Engineer: What is the target, and where does the binder sit?

Analyst: It is the histone acetyltransferase HPA2 from Bacillales, possibly just one domain of it. The site centres on a helix and the loop after it. Binding effects discussed here are model predictions, as are the structures, and experiments might show otherwise.

Engineer: The target sequence is: MEYRLATTDDMELLIDLRKRLLVEEGQTVSSDIDEELRNFFEKQLNSGQFVQWIIEEDKNVLATGGIQFISFPPSYSNSTGIRGYILNMYTTPESRGRGLAKQLVERIFKEAQGRNVHHIFLISSPMGKPLYKKLGFKENDIYMEYFIN

Our starting 70-residue minibinder is: QSINAMVADVVLEVWKKGKALRPLQQKLQKVHKRRIRAREEGAPKEEIERLEKEIRGLIAALEKGLAASQ

Structure prediction before any mutation:
Amino acid sequence: MEYRLATTDDMELLIDLRKRLLVEEGQTVSSDIDEELRNFFEKQLNSGQFVQWIIEEDKNVLATGGIQFISFPPSYSNSTGIRGYILNMYTTPESRGRGLAKQLVERIFKEAQGRNVHHIFLISSPMGKPLYKKLGFKENDIYMEYFIN
Amino acid sequence: QSINAMVADVVLEVWKKGKALRPLQQKLQKVHKRRIRAREEGAPKEEIERLEKEIRGLIAALEKGLAASQ
């Protein structure tokens, strides 16, 4: 079992895995988003503002997970304003139940710590909530959304 | 293989190479969303099983359609 950071050489793999994640979570395929995804991964991987871990065994991907470092206005609790957004967490069906998501989060935490980023957040699927709660994530109820037509 | 993964497999394949099947694929995605919501809301096991049966039937129909288009 090998752990590695994704590079732009992994672009098509990352696009495929993210589309699988989105469809599994119930998003409707209504357009082709491959180019938008490619632009995102290329820009963010090259800038170092997005890091994606891949777990492989015999050249098969078992699980993947990433973190995007995002600039927010500085605050008294976060003077740099930088936050780590965990996203793109996916474990293949064949590899579930092996603690791989936990291992990914632990590596992601080390990456954030090495960058002096201490405020980590995510948007969890219902299935992911128990894992993130065990890892120390706390829910809050102040998140609000509005969708402009 | 999990039902979520089976849905993703067939939806993405139809989108890629089964344009004529997209209306049926969209129906599958609607039932998939309903199953997800029903599970989140704690719906009875019987309702979940009914939705899963419907999903498996739609997957089978889409797989037949993809095979027939070869």

Taking binder substitutions in turn, what about alanine 8 to tyrosine, glutamine 29 to lysine and histidine 32 to serine?

Analyst: Ala8 rests on the target's Val23, while Gln29 and His32 hydrogen bond to target backbone, at Gln27 and Val29 and at Val23 and Glu24 respectively. This design is predicted to bind far worse, with no reliable placement. Crowding at position 8 or lost hydrogen bonds could be responsible.

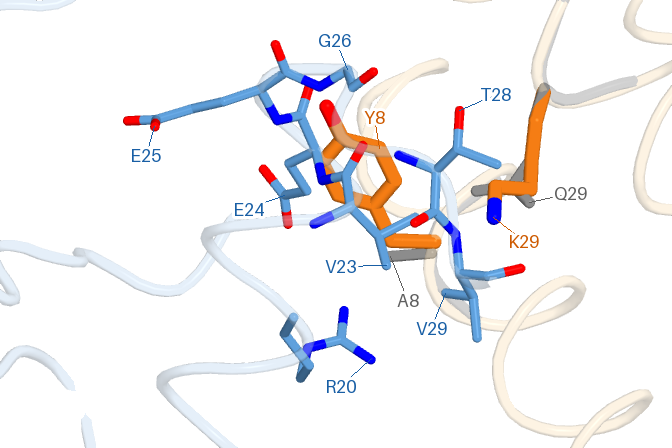
Alanine 8 to tyrosine and glutamine 29 to lysine, overlaid on the earlier pose near target Val23 and Val29, with old side chains gray, new ones orange and target residues blue. Throughout, dashed lines are the polar contacts of just the one model drawn; the text counts only contacts that most of the models share.

Engineer: And serine 2 to alanine, alanine 5 to asparagine and histidine 32 to leucine?

Analyst: Ser2 grazes the target's Pro93 and Arg96, Ala5 lies against Pro93, and His32 bonds to target backbone. The predicted loss is large, and the binder's position becomes uncertain. Leucine's side chain cannot hydrogen bond, which may contribute.

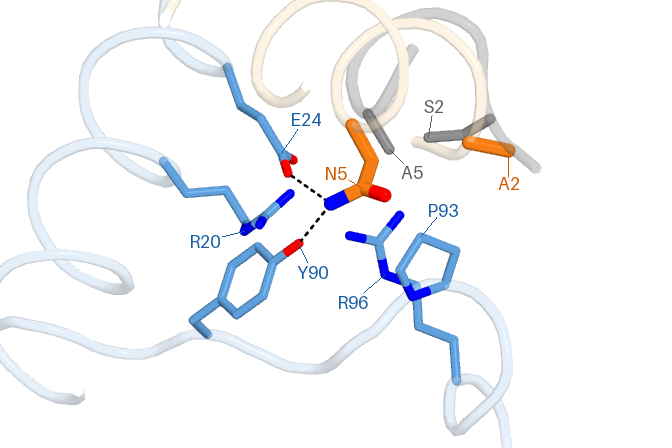
Alanine 5 to asparagine and serine 2 to alanine, near target Pro93 and Arg96.

Engineer: How do alanine 5 to serine, valine 7 to isoleucine and tryptophan 15 to leucine fare?

Analyst: On the target, Ala5 meets Pro93, Val7 skims Val23, and Trp15 covers Val29, Ser30 and Ser31. The design is predicted to bind worse. Ser5 leaves Pro93, Ile7 adds little, and Leu15 meets Val29, Ser31 and Asp32. Leucine probably covers this loop less well than tryptophan's broad ring.

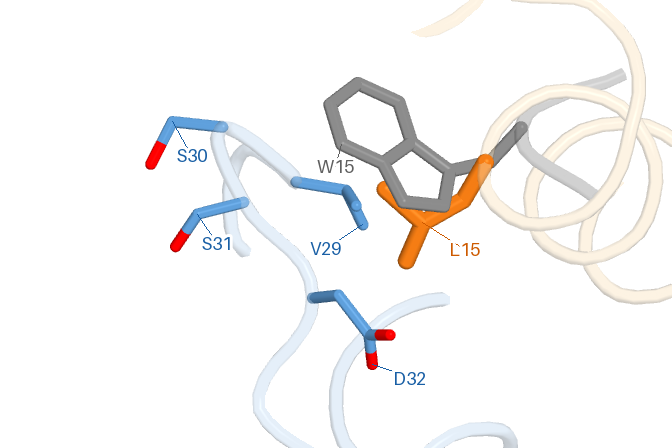
Tryptophan 15 to leucine, beside target Val29 through Asp32.

Engineer: What of valine 7 to tyrosine, aspartate 9 to leucine and valine 11 to glutamine?

Analyst: Val7 is peripheral, but Asp9 forms a salt bridge with the target's Arg20, and Val11 nestles against its Val23 and Val29. The design is far inferior by the score and has no dependable pose. Removing a charge pair and making a hydrophobic contact polar could both hurt.

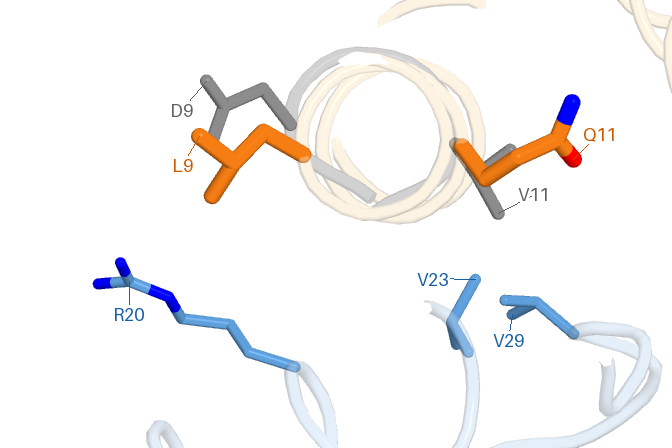
Valine 11 to glutamine and aspartate 9 to leucine, with target Arg20, Val23 and Val29.

Engineer: Suppose we take alanine 5 to glycine, glutamine 26 to leucine and histidine 32 to tyrosine?

Analyst: Ala5 sits on the target's Pro93, Gln26 has no stable partner, and His32 bonds to the target's Val23 and Glu24 backbone. This is a predicted gain and becomes the current lead. Tyr32 keeps the Glu24 bond and also packs against that residue, while Gly5 and Leu26 touch the target only lightly. The binder's Trp15 and Gln25 gain hydrogen bonds to the Val29 backbone, though its Ile36 eases off target Glu25. Tyrosine plausibly helps, but its share cannot be separated.

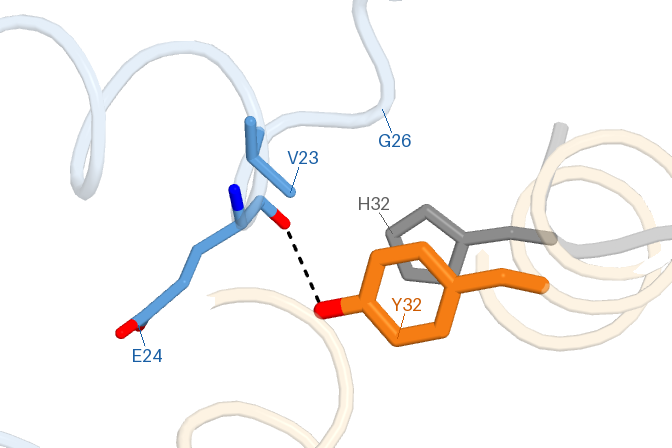
Histidine 32 to tyrosine, beside target Val23, Glu24 and Gly26.

Engineer: From that lead, what about aspartate 9 to serine, leucine 12 to histidine and leucine 26 to methionine?

Analyst: Asp9 pairs with the target's Arg20, Leu12 lies across its Lys19, Arg20 and Val23, and Leu26 brushes its Thr28 and Val29. These substitutions are predicted to weaken binding greatly. Ser9 only hydrogen bonds to Arg20, His12 shifts from Arg20 toward Val29, and the binder's Tyr32 loses its backbone bond. Met26 settles on Thr28, apparently too little to compensate.

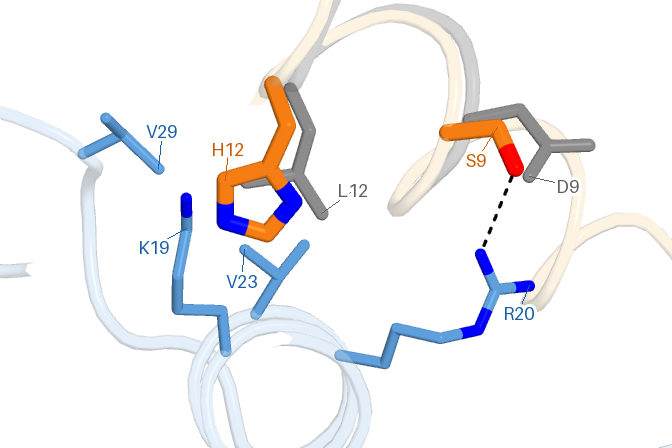
Leucine 12 to histidine and aspartate 9 to serine, with target Lys19, Arg20, Val23 and Val29.

Engineer: And aspartate 9 to tyrosine, glutamine 25 to tyrosine and leucine 26 to glutamate?

Analyst: Asp9 holds the salt bridge, Gln25 bonds to the target's Val29 backbone, and Leu26 just reaches the same loop. A large predicted loss follows, without a trustworthy pose. The missing charge at position 9 is one suspect.

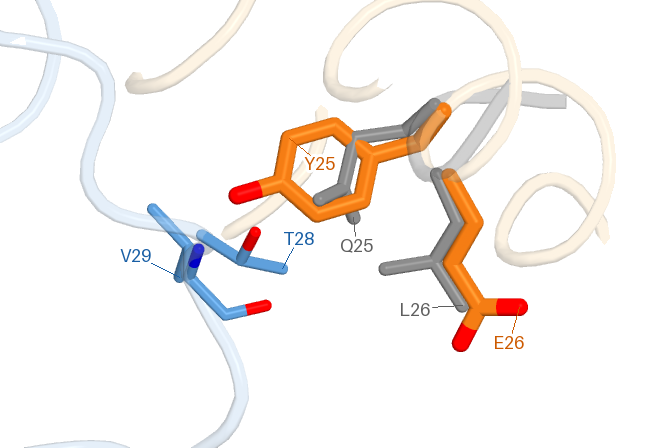
Glutamine 25 to tyrosine and leucine 26 to glutamate, overlaid on the earlier pose near target Thr28 and Val29.

Engineer: What does leucine 12 to asparagine do alone?

Analyst: Leu12 spans the target's Lys19, Arg20 and Val23. Its replacement is predicted to bind far worse. Asn12 makes only glancing contact with those residues and Val29. Valine and the carbon stems of lysine and arginine offer a nonpolar surface, which leucine likely suits better than a polar side chain.

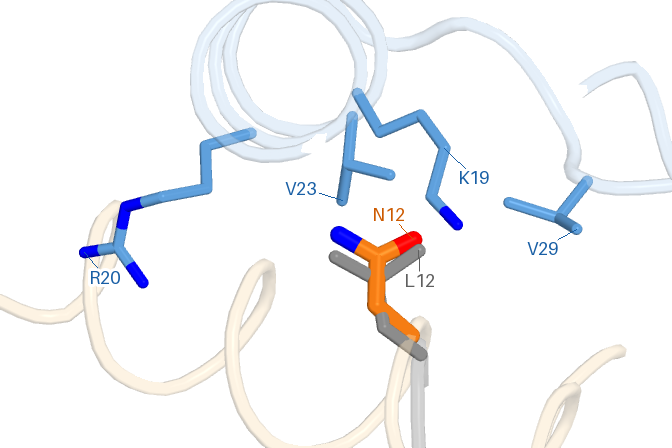
Leucine 12 to asparagine, facing target Lys19, Arg20, Val23 and Val29.

Engineer: How about glycine 5 to histidine, alanine 8 to glutamine and tryptophan 15 to serine?

Analyst: Gly5 hardly meets the target, Ala8 rests on its Val23, and Trp15 covers its loop and bonds to Val29. By the score, this design is far inferior. His5 does hydrogen bond to target Glu94, and Gln8 to target Glu24, Tyr90 and the Arg20 backbone. But Ser15 scarcely reaches Val29, the binder's Val11 leaves Val23, and its Tyr32 loses the backbone bond. The new polar contacts seem unable to make up for that.

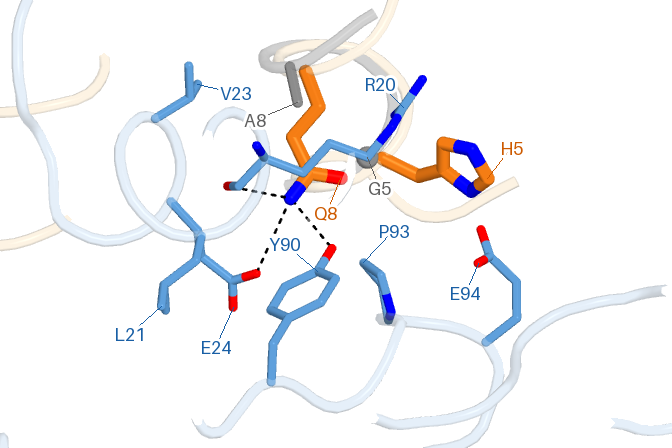
Alanine 8 to glutamine and glycine 5 to histidine, near target Arg20, Glu24, Tyr90 and Glu94.

Engineer: And valine 7 to arginine by itself?

Analyst: Val7 only skims the target's Val23. The substitution is predicted to weaken binding sharply, leaving no credible pose. So light a contact does not explain this, though a long, charged side chain might disturb the binder's own packing.

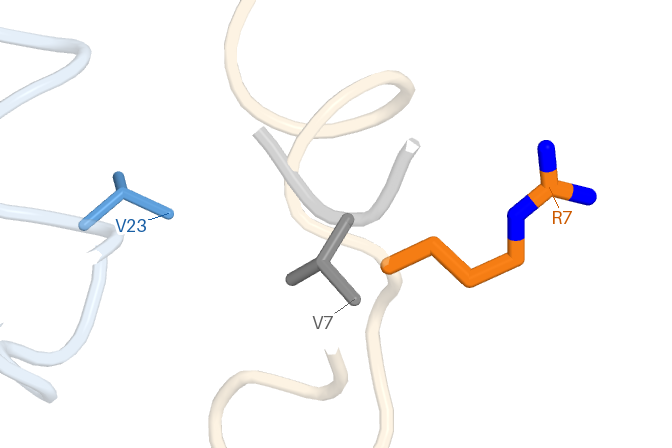
Valine 7 to arginine, near target Val23.

Engineer: What happens with glutamine 1 to serine, alanine 8 to proline and tyrosine 32 to aspartate?

Analyst: On the target, Gln1 grazes Glu94, Ala8 meets Val23, and Tyr32 packs and bonds at Glu24. The result is a large predicted loss. Ser1 has no lasting contact, Asp32 on the binder merely brushes Val23, and Pro8 meets Arg20 and Val23 while the binder's Leu12 comes off Val23. Proline may distort the helix, and aspartate may be repelled by Glu24.

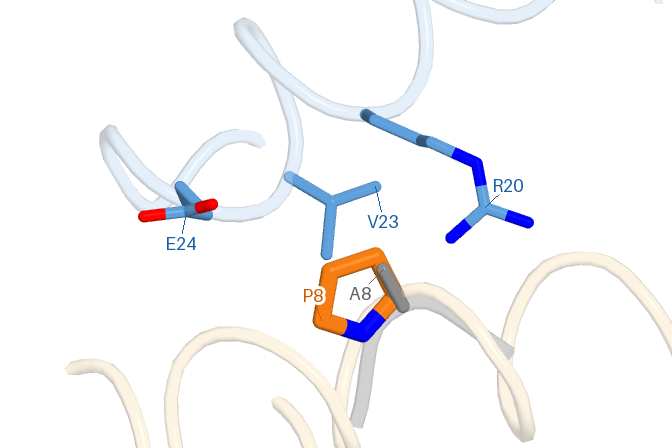
Alanine 8 to proline, beside target Arg20, Val23 and Glu24.

Engineer: Consider valine 11 to phenylalanine, isoleucine 36 to tyrosine and glutamate 40 to tryptophan.

Analyst: Val11 fits against the target's Val23 and Val29, Ile36 lightly touches its Glu24 through Gly26, and Glu40 leans on its Pro126. This design is predicted to bind much worse and cannot be placed reliably. The aromatic rings may be too bulky, though the culprit is unclear.

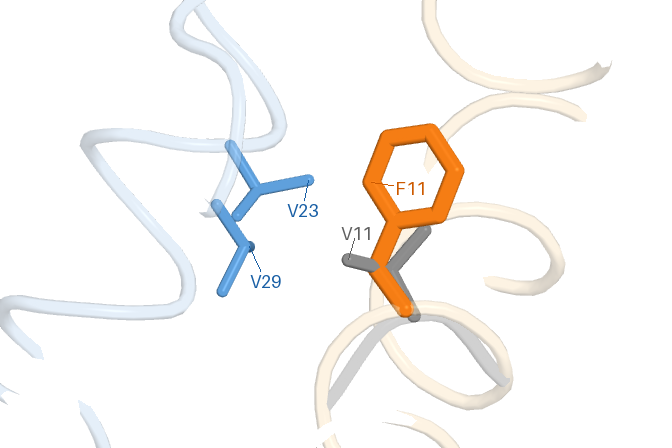
Valine 11 to phenylalanine, with target Val23 and Val29.

Engineer: What about asparagine 4 to serine?

Analyst: Asn4 lies against the target's Glu24 and Pro93. Serine is predicted to strengthen binding, so this design becomes the current lead. Ser4 stays against Glu24 and hydrogen bonds to it, and the binder's Tyr32 gains packing on target Gly26. The smaller side chain may let the binder seat more closely.

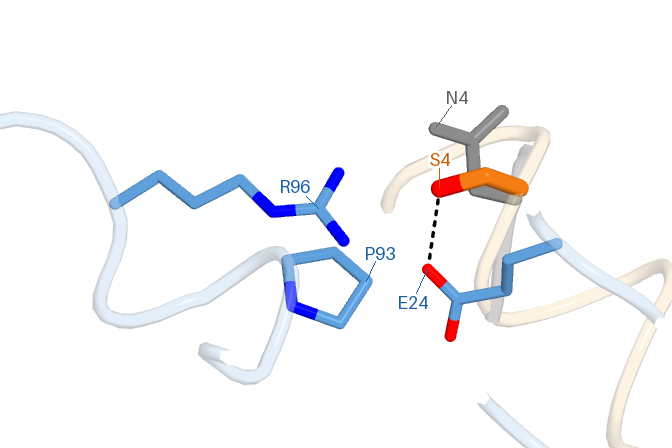
Asparagine 4 to serine, near target Glu24, Pro93 and Arg96.

Engineer: And glutamate 13 to lysine, glycine 18 to serine and glutamine 25 to valine?

Analyst: Glu13 and Gly18 have no persistent target contact, while Gln25 bonds to the target's Val29 backbone. The design is superior by the score and takes over as the current lead. None of the new residues contacts the target steadily. The binder's Trp15 extends onto target Asp32, while its Ser4 loses the hydrogen bond. These contacts do not clearly explain the predicted gain, which may be indirect.

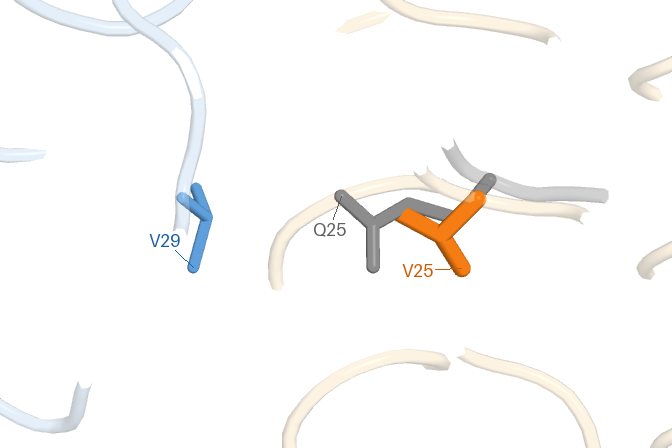
Glutamine 25 to valine, near target Val29.

Engineer: How do alanine 8 to methionine, aspartate 9 to glutamate and isoleucine 36 to glutamate compare?

Analyst: Ala8 now tucks against the target's Arg20, Val23 and Glu24, Asp9 pairs with Arg20, and Ile36 skirts Glu24 through Gly26. Predicted binding is far worse, with the pose unresolved. Keeping a negative charge at position 9 is not enough here. Methionine may crowd its niche, and Glu36 would face the target's glutamates.

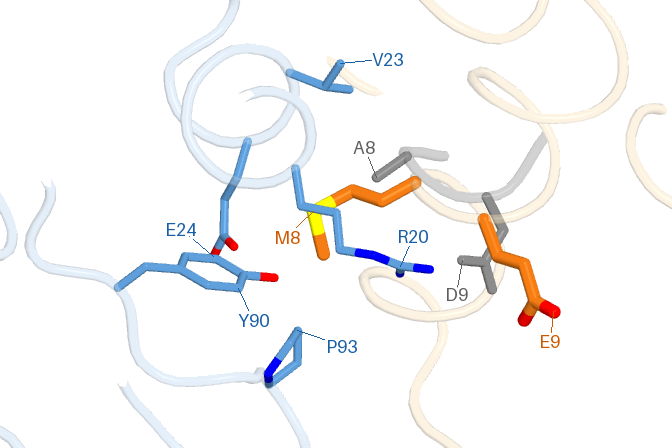
Alanine 8 to methionine and aspartate 9 to glutamate, near target Arg20, Val23 and Glu24.

Engineer: What of serine 4 to histidine, glutamine 29 to asparagine and isoleucine 36 to methionine?

Analyst: Ser4 meets the target's Glu24, Gln29 bonds to its Gln27 and Val29 backbone, and Ile36 is marginal. Together they bring a large predicted loss. His4 adds packing on target Pro93 and Met36 on Glu24 and Glu25, but the shorter Asn29 misses Gln27. The binder's Trp15 loses its backbone bond and Asp32 contact, and its Lys33 leaves target Gly26, suggesting a looser hold on the loop.

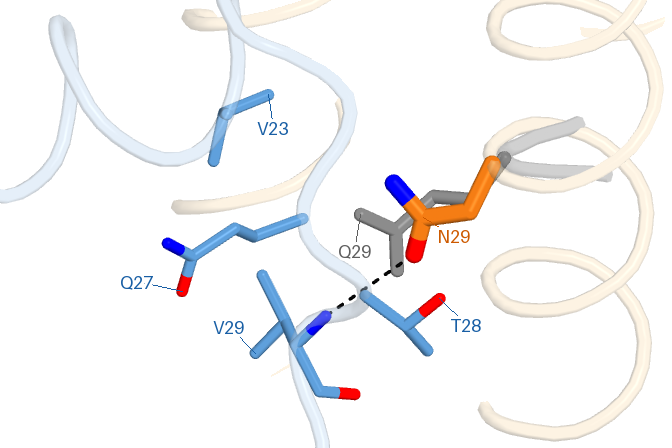
Glutamine 29 to asparagine, beside target Gln27, Thr28 and Val29.

Engineer: And valine 7 to leucine, alanine 8 to glutamine and aspartate 9 to glutamine?

Analyst: Val7 skims the target's Val23, Ala8 sits snugly on that same helix, and Asp9 makes the salt bridge. This design is far inferior by the score. Leu7 packs against Val23, and Gln8 again bonds to the target's Arg20, Glu24 and Tyr90, but Gln9 hardly reaches Arg20. The lost charge pair may outweigh the additions.

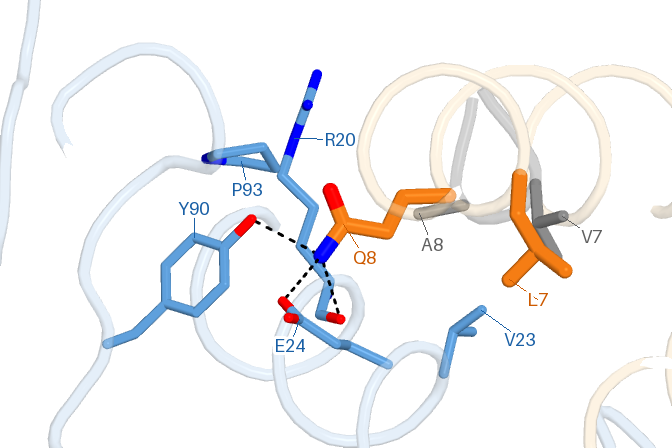
Alanine 8 to glutamine and valine 7 to leucine, near target Arg20, Val23, Glu24 and Tyr90.

Engineer: What does alanine 20 to proline do?

Analyst: Ala20, near the start of the binder's second helix, has no stable target contact. Predicted binding is essentially unchanged, and the current lead stays. Pro20 is likewise clear of the target, and helices often tolerate proline in their first turn.

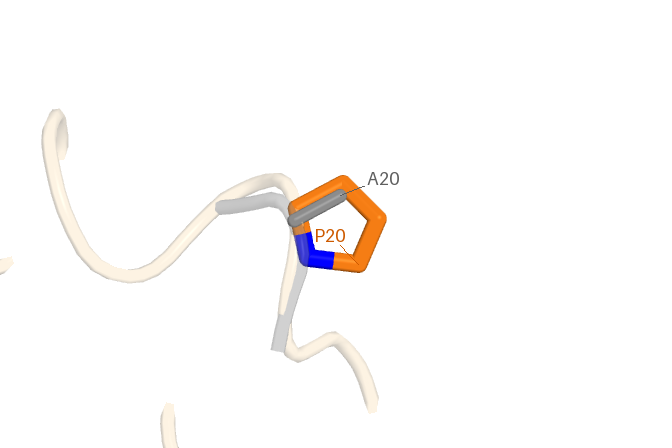
Alanine 20 to proline, with no target residue close enough to draw.

Engineer: And tryptophan 15 to asparagine?

Analyst: Trp15 bonds to the target's Val29 backbone and covers Val29 through Asp32. Asparagine is predicted to bind far worse. It retains only packing on Val29, so the ring's breadth and hydrogen bond probably matter.

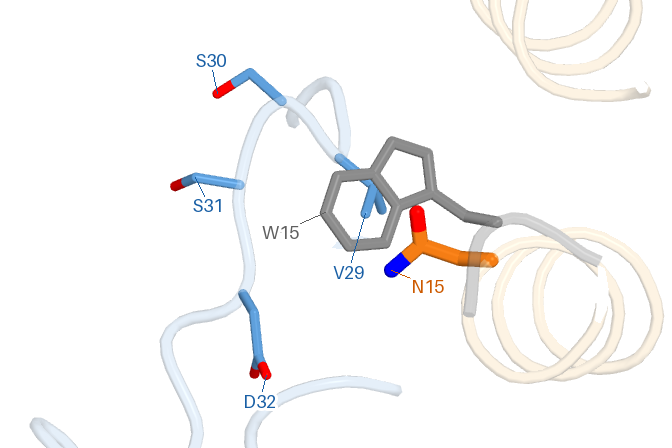
Tryptophan 15 to asparagine, beside target Val29 through Asp32.

Engineer: Which design is best overall?

Analyst: The current lead, carrying Ser4, Gly5, Lys13, Ser18, Val25, Leu26 and Tyr32. It is predicted to bind far better than the start, with a confidently modelled interface.

Its sequence is: QSISGMVADVVLKVWKKSKALRPLVLKLQKVYKRRIRAREEGAPKEEIERLEKEIRGLIAALEKGLAASQ

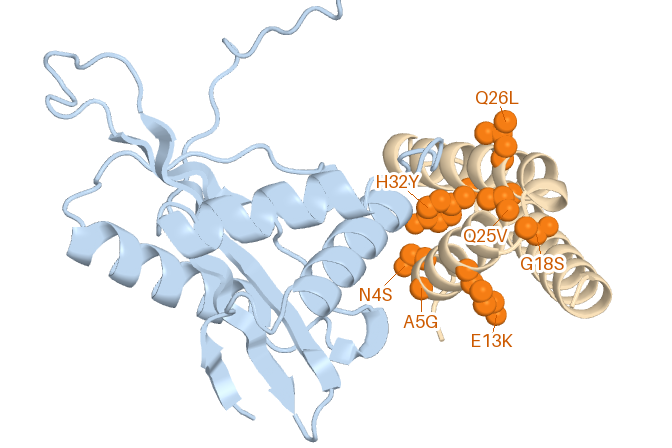
The whole final complex, with the target pale blue, the binder pale orange and side chains that differ from the start as orange spheres.

Engineer: So what does this target want from a binder?

Analyst: On the binder's first helix, the predictions favor nonpolar Leu12 against the target's Lys19, Arg20 and Val23, broad Trp15 over its loop, small Ser4 beside its Glu24, and valine kept at position 7. Single substitutions support those choices. Combined substitutions suggest, less firmly, keeping compact Ala8 and Val11 against target Val23, and Asp9 paired with target Arg20.

On the second helix, they favor Gln29 and Tyr32, whose side chains reach target backbone. The binder's Lys33 also bonds to target Thr28, and its Glu40 rests on target Pro126, though neither is varied alone. The predictions argue against polar residues at binder position 12, a small side chain at 15 and arginine at 7, and probably against bulk at 8 or 11 and extra hydrogen bonds gained at the expense of the salt bridge or central packing.